# Shaping a nanobody against a C-glycoside deglycosidase subunit

The target is the C-glycoside deglycosidase beta subunit of *Microbacterium trichothecenolyticum*: MIPDRIIEQGTLRTDGPRAAVEVRLPWYRALPGSCIAGAELTIDGKTAPAESLRWEMNGAEFTFDELRTNIDEWWFPTDSAVLSGDLDIEADAEHEVTVGLTLYIPYIIISDTETLHIDEKNTKTMKAVAA

The starting binder is a nanobody of 126 residues: EVQLVESGGGLVQPGGSLRLSCAASGFSSSDESIIHWVRRAPGKGEELVARLQTYNGKTYYADSVKGRFTISADISKNTAYLQMNSLRVEDTAVYYCARLIIRREDGRIVSARLHWGQGTLVTVSS

Predicted complex (target, then binder):
């Protein structure tokens, strides 16, 4: 259900220097990569460097710079994406994960000069699994 | 804290009508908002049913409900409605009220967040 998104429960993974979690679109209509304006991944109060973030959807991995011009790959409400970043977390331990997303909603017009965006944040606690 | 409370769901026969309500609190009724009714049928994803932009009165309806459903709002009661007529079995779903609430400072949008109600079940069956 949308209010229980972004984070898919039980999907936190680590390979040592990086952490990854599955995320679901917190919106009811698919958006292209260019509408995924930004993300933040925070685990146990530590935030992954923005430049370390990677977005995986539709079988491909993107930087956020690559997403910004991608009008061809779409994130559907039924699909998980994977958000990953540089965070050194312990496998087999409980962690508090917070994901923030900023999404552009270009088809809902507020005014001639303003682009609607939404800012959503979701926090869940779960055990990390070794990737 | 923004709160949305849906009511008016229930069991109805095909061809019948229901009116759903969504009472809102925790924000000014003069704040710009975009009112949504979203439904989730058993085993299916979320579908936008209707949308109403309070600041300009514009509406949107899914093709599957156009002509049968009407979204409206009573700004003074901070309450939104969905009038559902000529109901069909495929309209069976949990219906959620959602409001995107737009807040401004010095004329600029400083937040736009989507808030959800708990849902109300509509069952259309003979």
């Amino acid at each position: 259900m949308i209010p229980d998104r972004i984070i898919e429960q039980g999907t936190l993974r680590t390979d040592g220097p990086r952490a990854a979690v599955e995320v679901r679109l917190p919106w009811y209509r698919a958006l292209p990569g260019s509408c995924i304006a930004g993300a933040e991944l925070t685990i146990d109060g530590k935030t992954a460097p923005a430049e370390s973030l990677r977005w995986e959807m539709n079988g491909a991995e993107f930087t956020f710079d690559e997403l910004r011009t991608n009008i061809d790959e779409w994130w559907f409400p039924t699909d998980s994406a994977v958000l990953s970043g540089d965070l050194d977390i312990e496998a087999d331990a409980e962690h508090e994960v917070t994901v923030g997303l900023t999404l552009y909603i270009p088809y809902i017009i507020i005014s001639d000069t303003e682009t609607l965006h939404i800012d959503e944040k979701n926090t869940k606690t779960m055990k990390a699994v070794a990737a | 804290e923004v709160q949305l409370v849906e009511s008016g769901g229930g069991l109805v026969q095909p061809g019948g009508s229901l009116r759903l309500s969504c009472a809102a609190s925790g924000f000014s009724s003069s704040d710009e908002s975009i009112i949504h009714w979203v439904r989730r049928a058993p085993g299916k994803g979320e579908e936008l049913v209707a949308r109403l932009q309070t600041y300009n009165g514009k509406t949107y309806y899914a093709d599957s409900v156009k002509g049968r459903f009407t979204i409206s709002a009573d700004i003074s009661k901070n309450t939104a409605y969905l009038q559902m007529n000529s109901l069909r079995v495929e309209d069976t779903a949990v219906y959620y009220c959602a409001r995107l609430i737009i807040r401004r400072e010095d004329g600029r949008i400083v937040s736009a967040r989507l808030h959800w109600g708990q849902g109300t079940l509509v069952t259309v069956s003979s």

Residues are numbered sequentially along each chain, without an antibody numbering scheme. All structures and binding effects described here are computed, and none is measured.

The site includes the target's N-terminus (Met1 to Arg5), its aromatic pair Trp27 and Tyr28, and a loop bearing Ile108, Ile109, Ile110 and Glu114, which leads into a strand from Thr115 to Glu120. The nanobody's framework covers the N-terminus. Of its three binding loops, CDR1 meets Tyr28, CDR2 meets the isoleucines, and CDR3 reaches from Ile110 along the strand to Trp27.

Each variant is built on, and compared with, the template: the best design so far.

## CDR3 beside the target strand

Swapping binder serine 111 to arginine leaves the ranking about level. Neither side chain makes steady contact with the target, so the added charge appears to have no partner in this setting. The starting design remains the template.

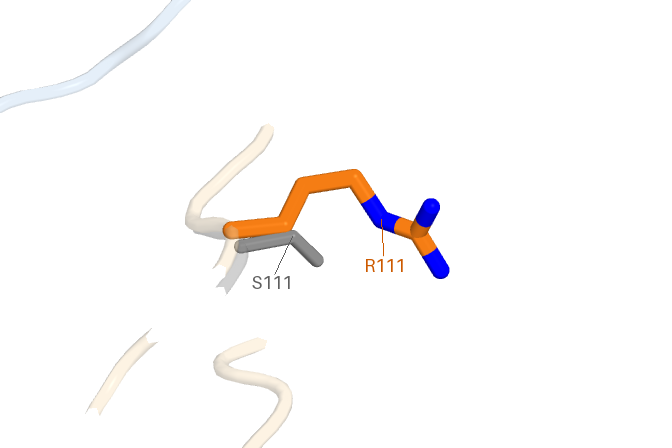
Serine 111 to arginine, with the old side chain gray and the new one orange; target residues, blue in close-ups, are too distant to appear here. Only one of the repeated predictions is pictured each time, with dashes for its possible hydrogen bonds; the text goes by what most predictions agree on, which may be fewer bonds.

The variant with binder leucine 114 to asparagine probably ranks worse and is set aside. Leu114 rests against target Trp27 while its backbone hydrogen-bonds to target Glu120. Asn114 also bonds to that glutamate but leaves the tryptophan, suggesting that a small amide is a poor substitute for hydrocarbon beside an aromatic ring.

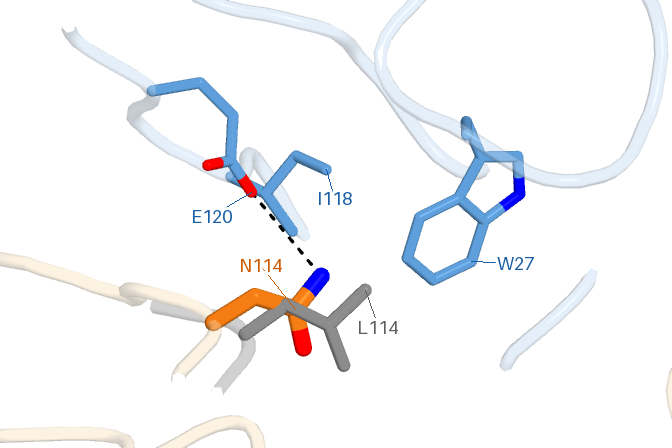
Leucine 114 to asparagine, with target Trp27, Ile118 and Glu120.

The next variant combines three binder swaps: leucine 100 to valine, isoleucine 109 to valine and serine 111 to arginine. It scores above the template. Val100 keeps its contact with target Leu116 and trades target Ile118 for Trp27. The shorter Val109 only grazes target Ile110 and Glu114, and Arg111 just reaches target Asp119. These modest changes do not clearly explain the gain, and no single swap can take the credit. All three enter the template.

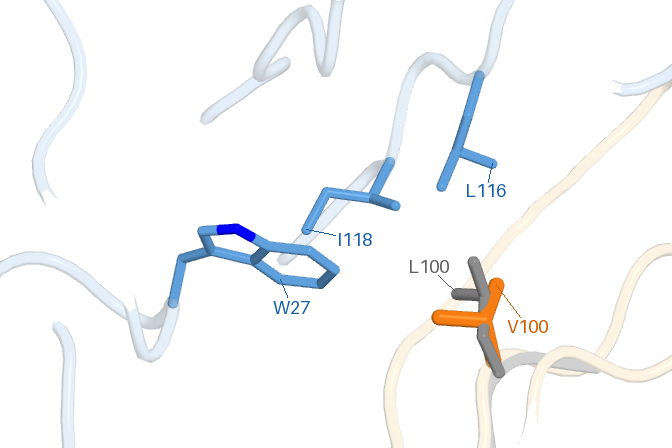
Leucine 100 to valine, with target Trp27, Leu116 and Ile118.

## Target Glu114 and the aromatic pair

With binder arginine 104 to isoleucine, the design is expected to be a far weaker binder. Arg104 forms a salt bridge with target Glu114, whereas uncharged Ile104 finds no lasting partner. Farther away, binder His36 loses its hydrogen bond to target Tyr28. The missing charge pair is the most direct explanation, and the arginine stays.

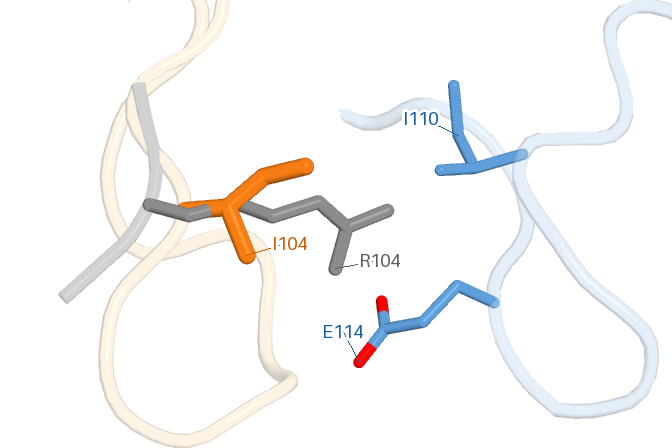
Arginine 104 to isoleucine, with target Ile110 and Glu114.

Changing binder arginine 51 to leucine, arginine 111 to lysine and leucine 114 to tyrosine gives a variant that scores far below the template. In the template, Arg51 lies against target Ile108, though near the like charge of target Arg29; Arg111 brushes target Asp119; and Leu114 sits on target Trp27. The variant cannot be placed reliably on the target, so there are no new contacts to show which swap is responsible. None is kept.

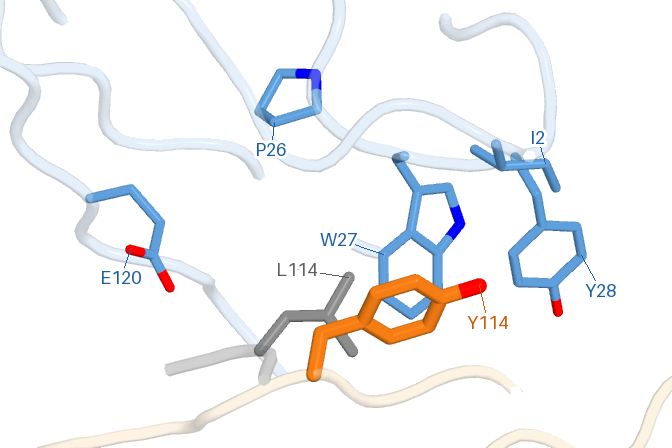
Leucine 114 to tyrosine, with target Ile2, Pro26, Trp27, Tyr28 and Glu120.

The swap of binder arginine 104 to tyrosine is predicted to destabilize the complex. Tyr104 makes only glancing contact with target Ile110, and the salt bridge to target Glu114 is again absent. Since neither an aliphatic nor an aromatic replacement matches arginine, its positive charge and reach are probably what matter. The template is unchanged.

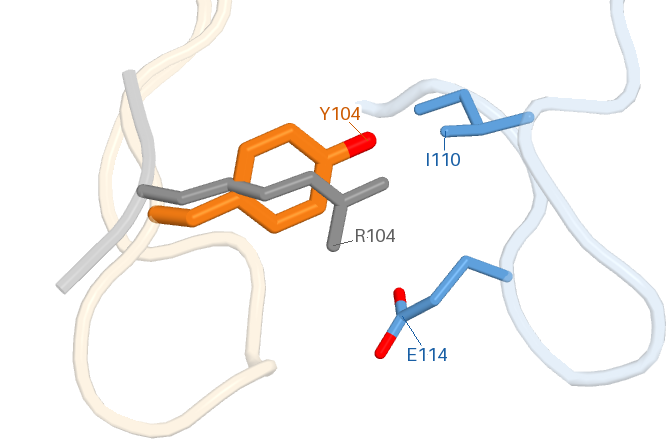
Arginine 104 to tyrosine, with target Ile110 and Glu114.

## The acidic end of the strand

Binder arginine 113 to histidine makes the design more likely to bind, by the model. Arg113 hydrogen-bonds to the backbone of target Asp119, while His113 lies against target Glu120 and hydrogen-bonds to it. Binder Arg111 now forms a salt bridge with target Asp119, and binder Leu114 gains contact with target Tyr28.

One reading is that the compact histidine leaves the aspartate free for Arg111, giving each acidic residue its own partner. His113 joins the template.

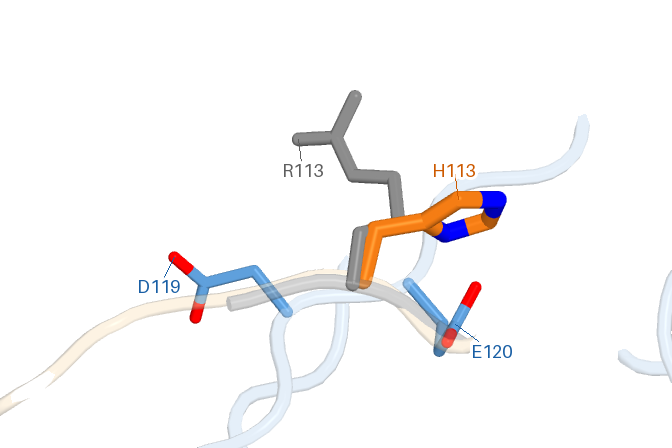
Arginine 113 to histidine, with target Asp119 and Glu120.

## The first half of CDR3

Swapping binder isoleucine 102 to phenylalanine produces a variant that ranks worse. Ile102 scarcely reaches target Ile110, whereas the larger ring presses against both target Ile110 and Leu116. However, binder Arg111 loses its salt bridge to target Asp119 and sits near the positive target Lys121. The extra hydrophobic contact may come at the price of poorer charge pairing elsewhere. Ile102 is retained.

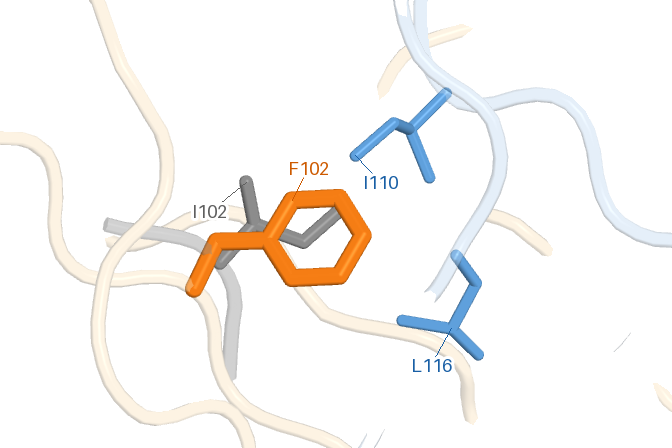
Isoleucine 102 to phenylalanine, with target Ile110 and Leu116.

Changing binder glutamate 105 to proline is predicted to stabilize the complex. Neither residue touches the target steadily, so the effect seems indirect. Elsewhere, binder Ile34 meets target Ile108, binder Val110 meets target Leu116, and binder Glu46 hydrogen-bonds to the backbone of target Ile2. Proline restricts backbone motion and may hold CDR3 in a suitable shape; removing a negative charge near an acidic surface could also help. Pro105 is carried forward.

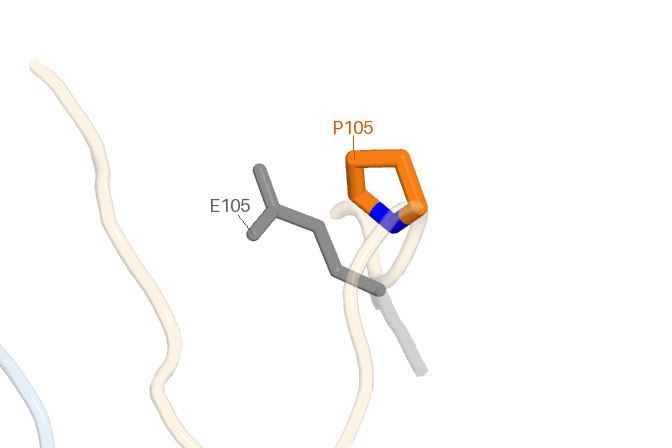
Glutamate 105 to proline, with no target residue near enough to draw.

## The isoleucine loop and the strand backbone

A variant carrying binder asparagine 56 to glutamate, alanine 112 to lysine and histidine 113 to arginine is far less likely to bind, by the model. In the template, Asn56 skims target Ile109, Ala112 pairs its backbone with those of target His117 and Asp119, and His113 engages target Glu120. No dependable arrangement emerges for the variant. It undoes the earlier histidine swap and puts a long side chain in the paired segment, but these possible causes cannot be separated from the new glutamate. The template stands.

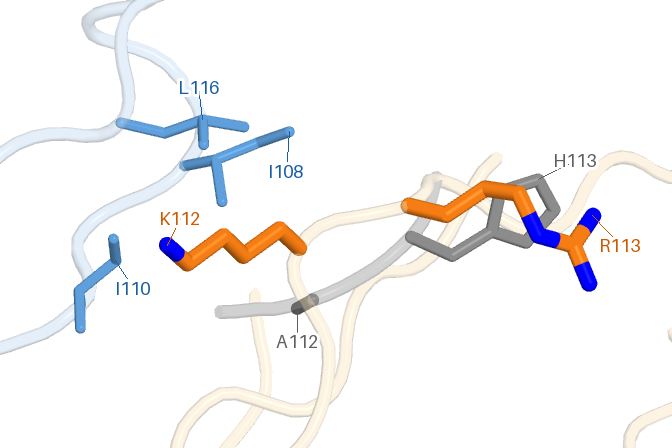
Alanine 112 to lysine and histidine 113 to arginine, with the old binder laid onto the new pose beside target Ile108, Ile110 and Leu116.

Together, binder tyrosine 55 to leucine, arginine 108 to glutamate and alanine 112 to valine rank far worse. Tyr55 covers target Ile109 and Ile110 and hydrogen-bonds to the backbone of the former, a bond that leucine's side chain cannot make. Arg108 and Ala112 both pair with the target strand through their backbones. The variant's position on the target is too uncertain to assign blame, and all three swaps are dropped.

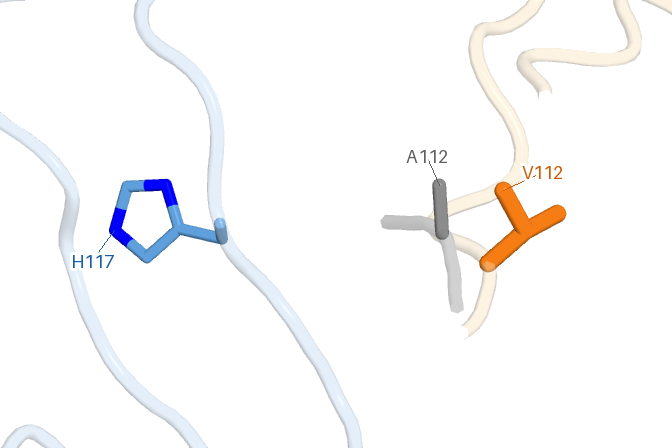
Alanine 112 to valine, with target His117.

With binder glutamine 53 to aspartate, the design scores below the template. Gln53 hydrogen-bonds to the backbone of target Ile109, while Asp53 holds no steady contact. Aspartate is shorter and lacks the amide's hydrogen-bond donor, either of which could account for the loss. Gln53 stays.

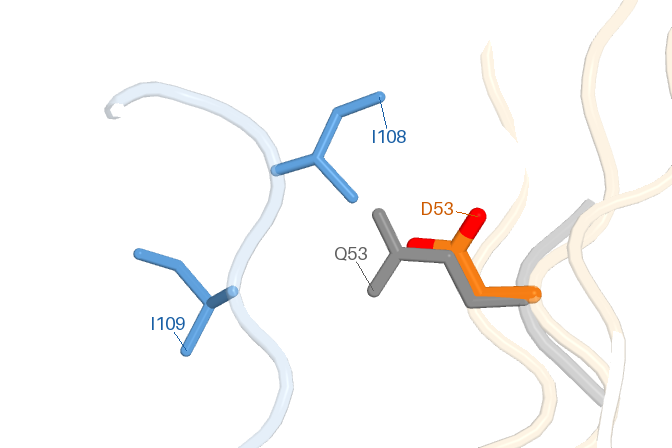
Glutamine 53 to aspartate, with target Ile108 and Ile109.

Swapping binder arginine 108 to lysine is expected to give a much weaker binder. The backbone hydrogen bond from this position to target Thr115 disappears, as do the contacts of binder Ile34, Gln53 and Val100 with target Ile108, Ile109 and Ile118, respectively. New hydrogen bonds from binder Arg103 to target Ile110 and Ser111 apparently do not compensate. The pattern suggests a rearranged loop, although the contacts do not explain why a swap that preserves charge would cause it. The template keeps Arg108.

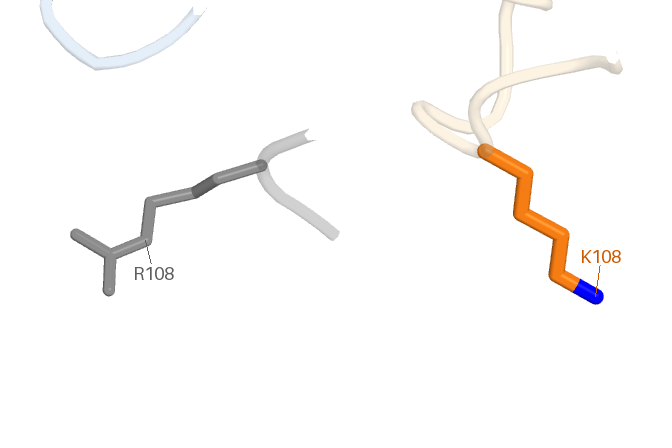
Arginine 108 to lysine, with the old binder laid onto the new pose and no target residue close enough to draw.

The combination of binder glutamine 53 to asparagine, arginine 111 to serine and histidine 113 to arginine scores far below the template. Asn53 only brushes target Ile109, without the hydrogen bond. Ser111 gives up both the salt bridge to target Asp119 and a hydrogen bond to target Thr102. Arg113 contacts target Asp119 in place of Glu120, and the whole binder shifts. Any of these changes may contribute, and the variant is not adopted.

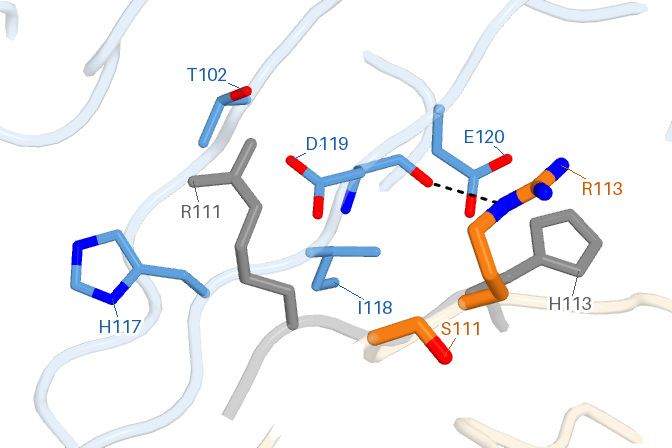
Histidine 113 to arginine and arginine 111 to serine, with target Thr102, His117, Ile118, Asp119 and Glu120.

## The whole interface

The best design overall carries leucine 100 to valine, glutamate 105 to proline, isoleucine 109 to valine, serine 111 to arginine and arginine 113 to histidine. It ranks far better than the start, and its interface is predicted with confidence.

Its sequence is: EVQLVESGGGLVQPGGSLRLSCAASGFSSSDESIIHWVRRAPGKGEELVARLQTYNGKTYYADSVKGRFTISADISKNTAYLQMNSLRVEDTAVYYCARVIIRRPDGRVVRAHLHWGQGTLVTVSS

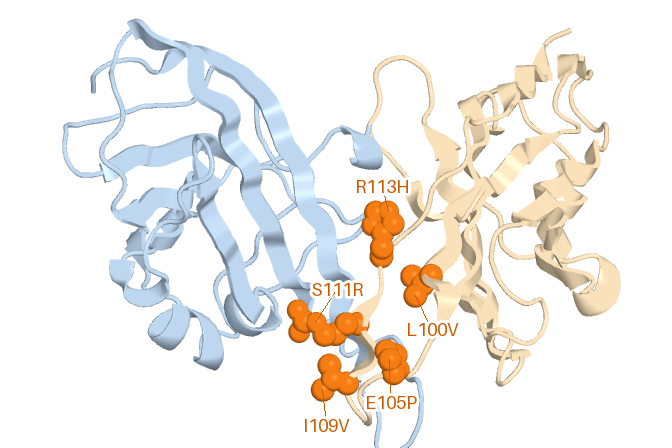
The final complex, with the target pale blue, the binder pale orange and the side chains that differ from the start as orange spheres.

The predictions favor a CDR3 whose backbone pairs with the target strand, through binder Arg108, Val110 and Ala112. Around that pairing, they favor a partner for each nearby acid: binder Arg104 for target Glu114, Arg111 for target Asp119, and the shorter His113 for target Glu120. Proline suits binder position 105, away from direct contact.

At the isoleucine loop, the favored design combines packing from binder Ile34, Arg51 and Tyr55 with hydrogen bonds from Gln53 and Tyr55 to the target backbone. The aromatic pair is met by hydrophobic binder Leu114 and Leu48, along with His36. Binder Arg40, Glu46, Tyr96 and Trp116 cover the N-terminus, although no variant tests them.

The predictions argue against uncharged replacements at binder position 104, aspartate at 53, phenylalanine at 102, lysine at 108 and probably a small polar residue at 114. Against this target, they favor preserving the backbone pairing and matched charges over adding hydrophobic bulk.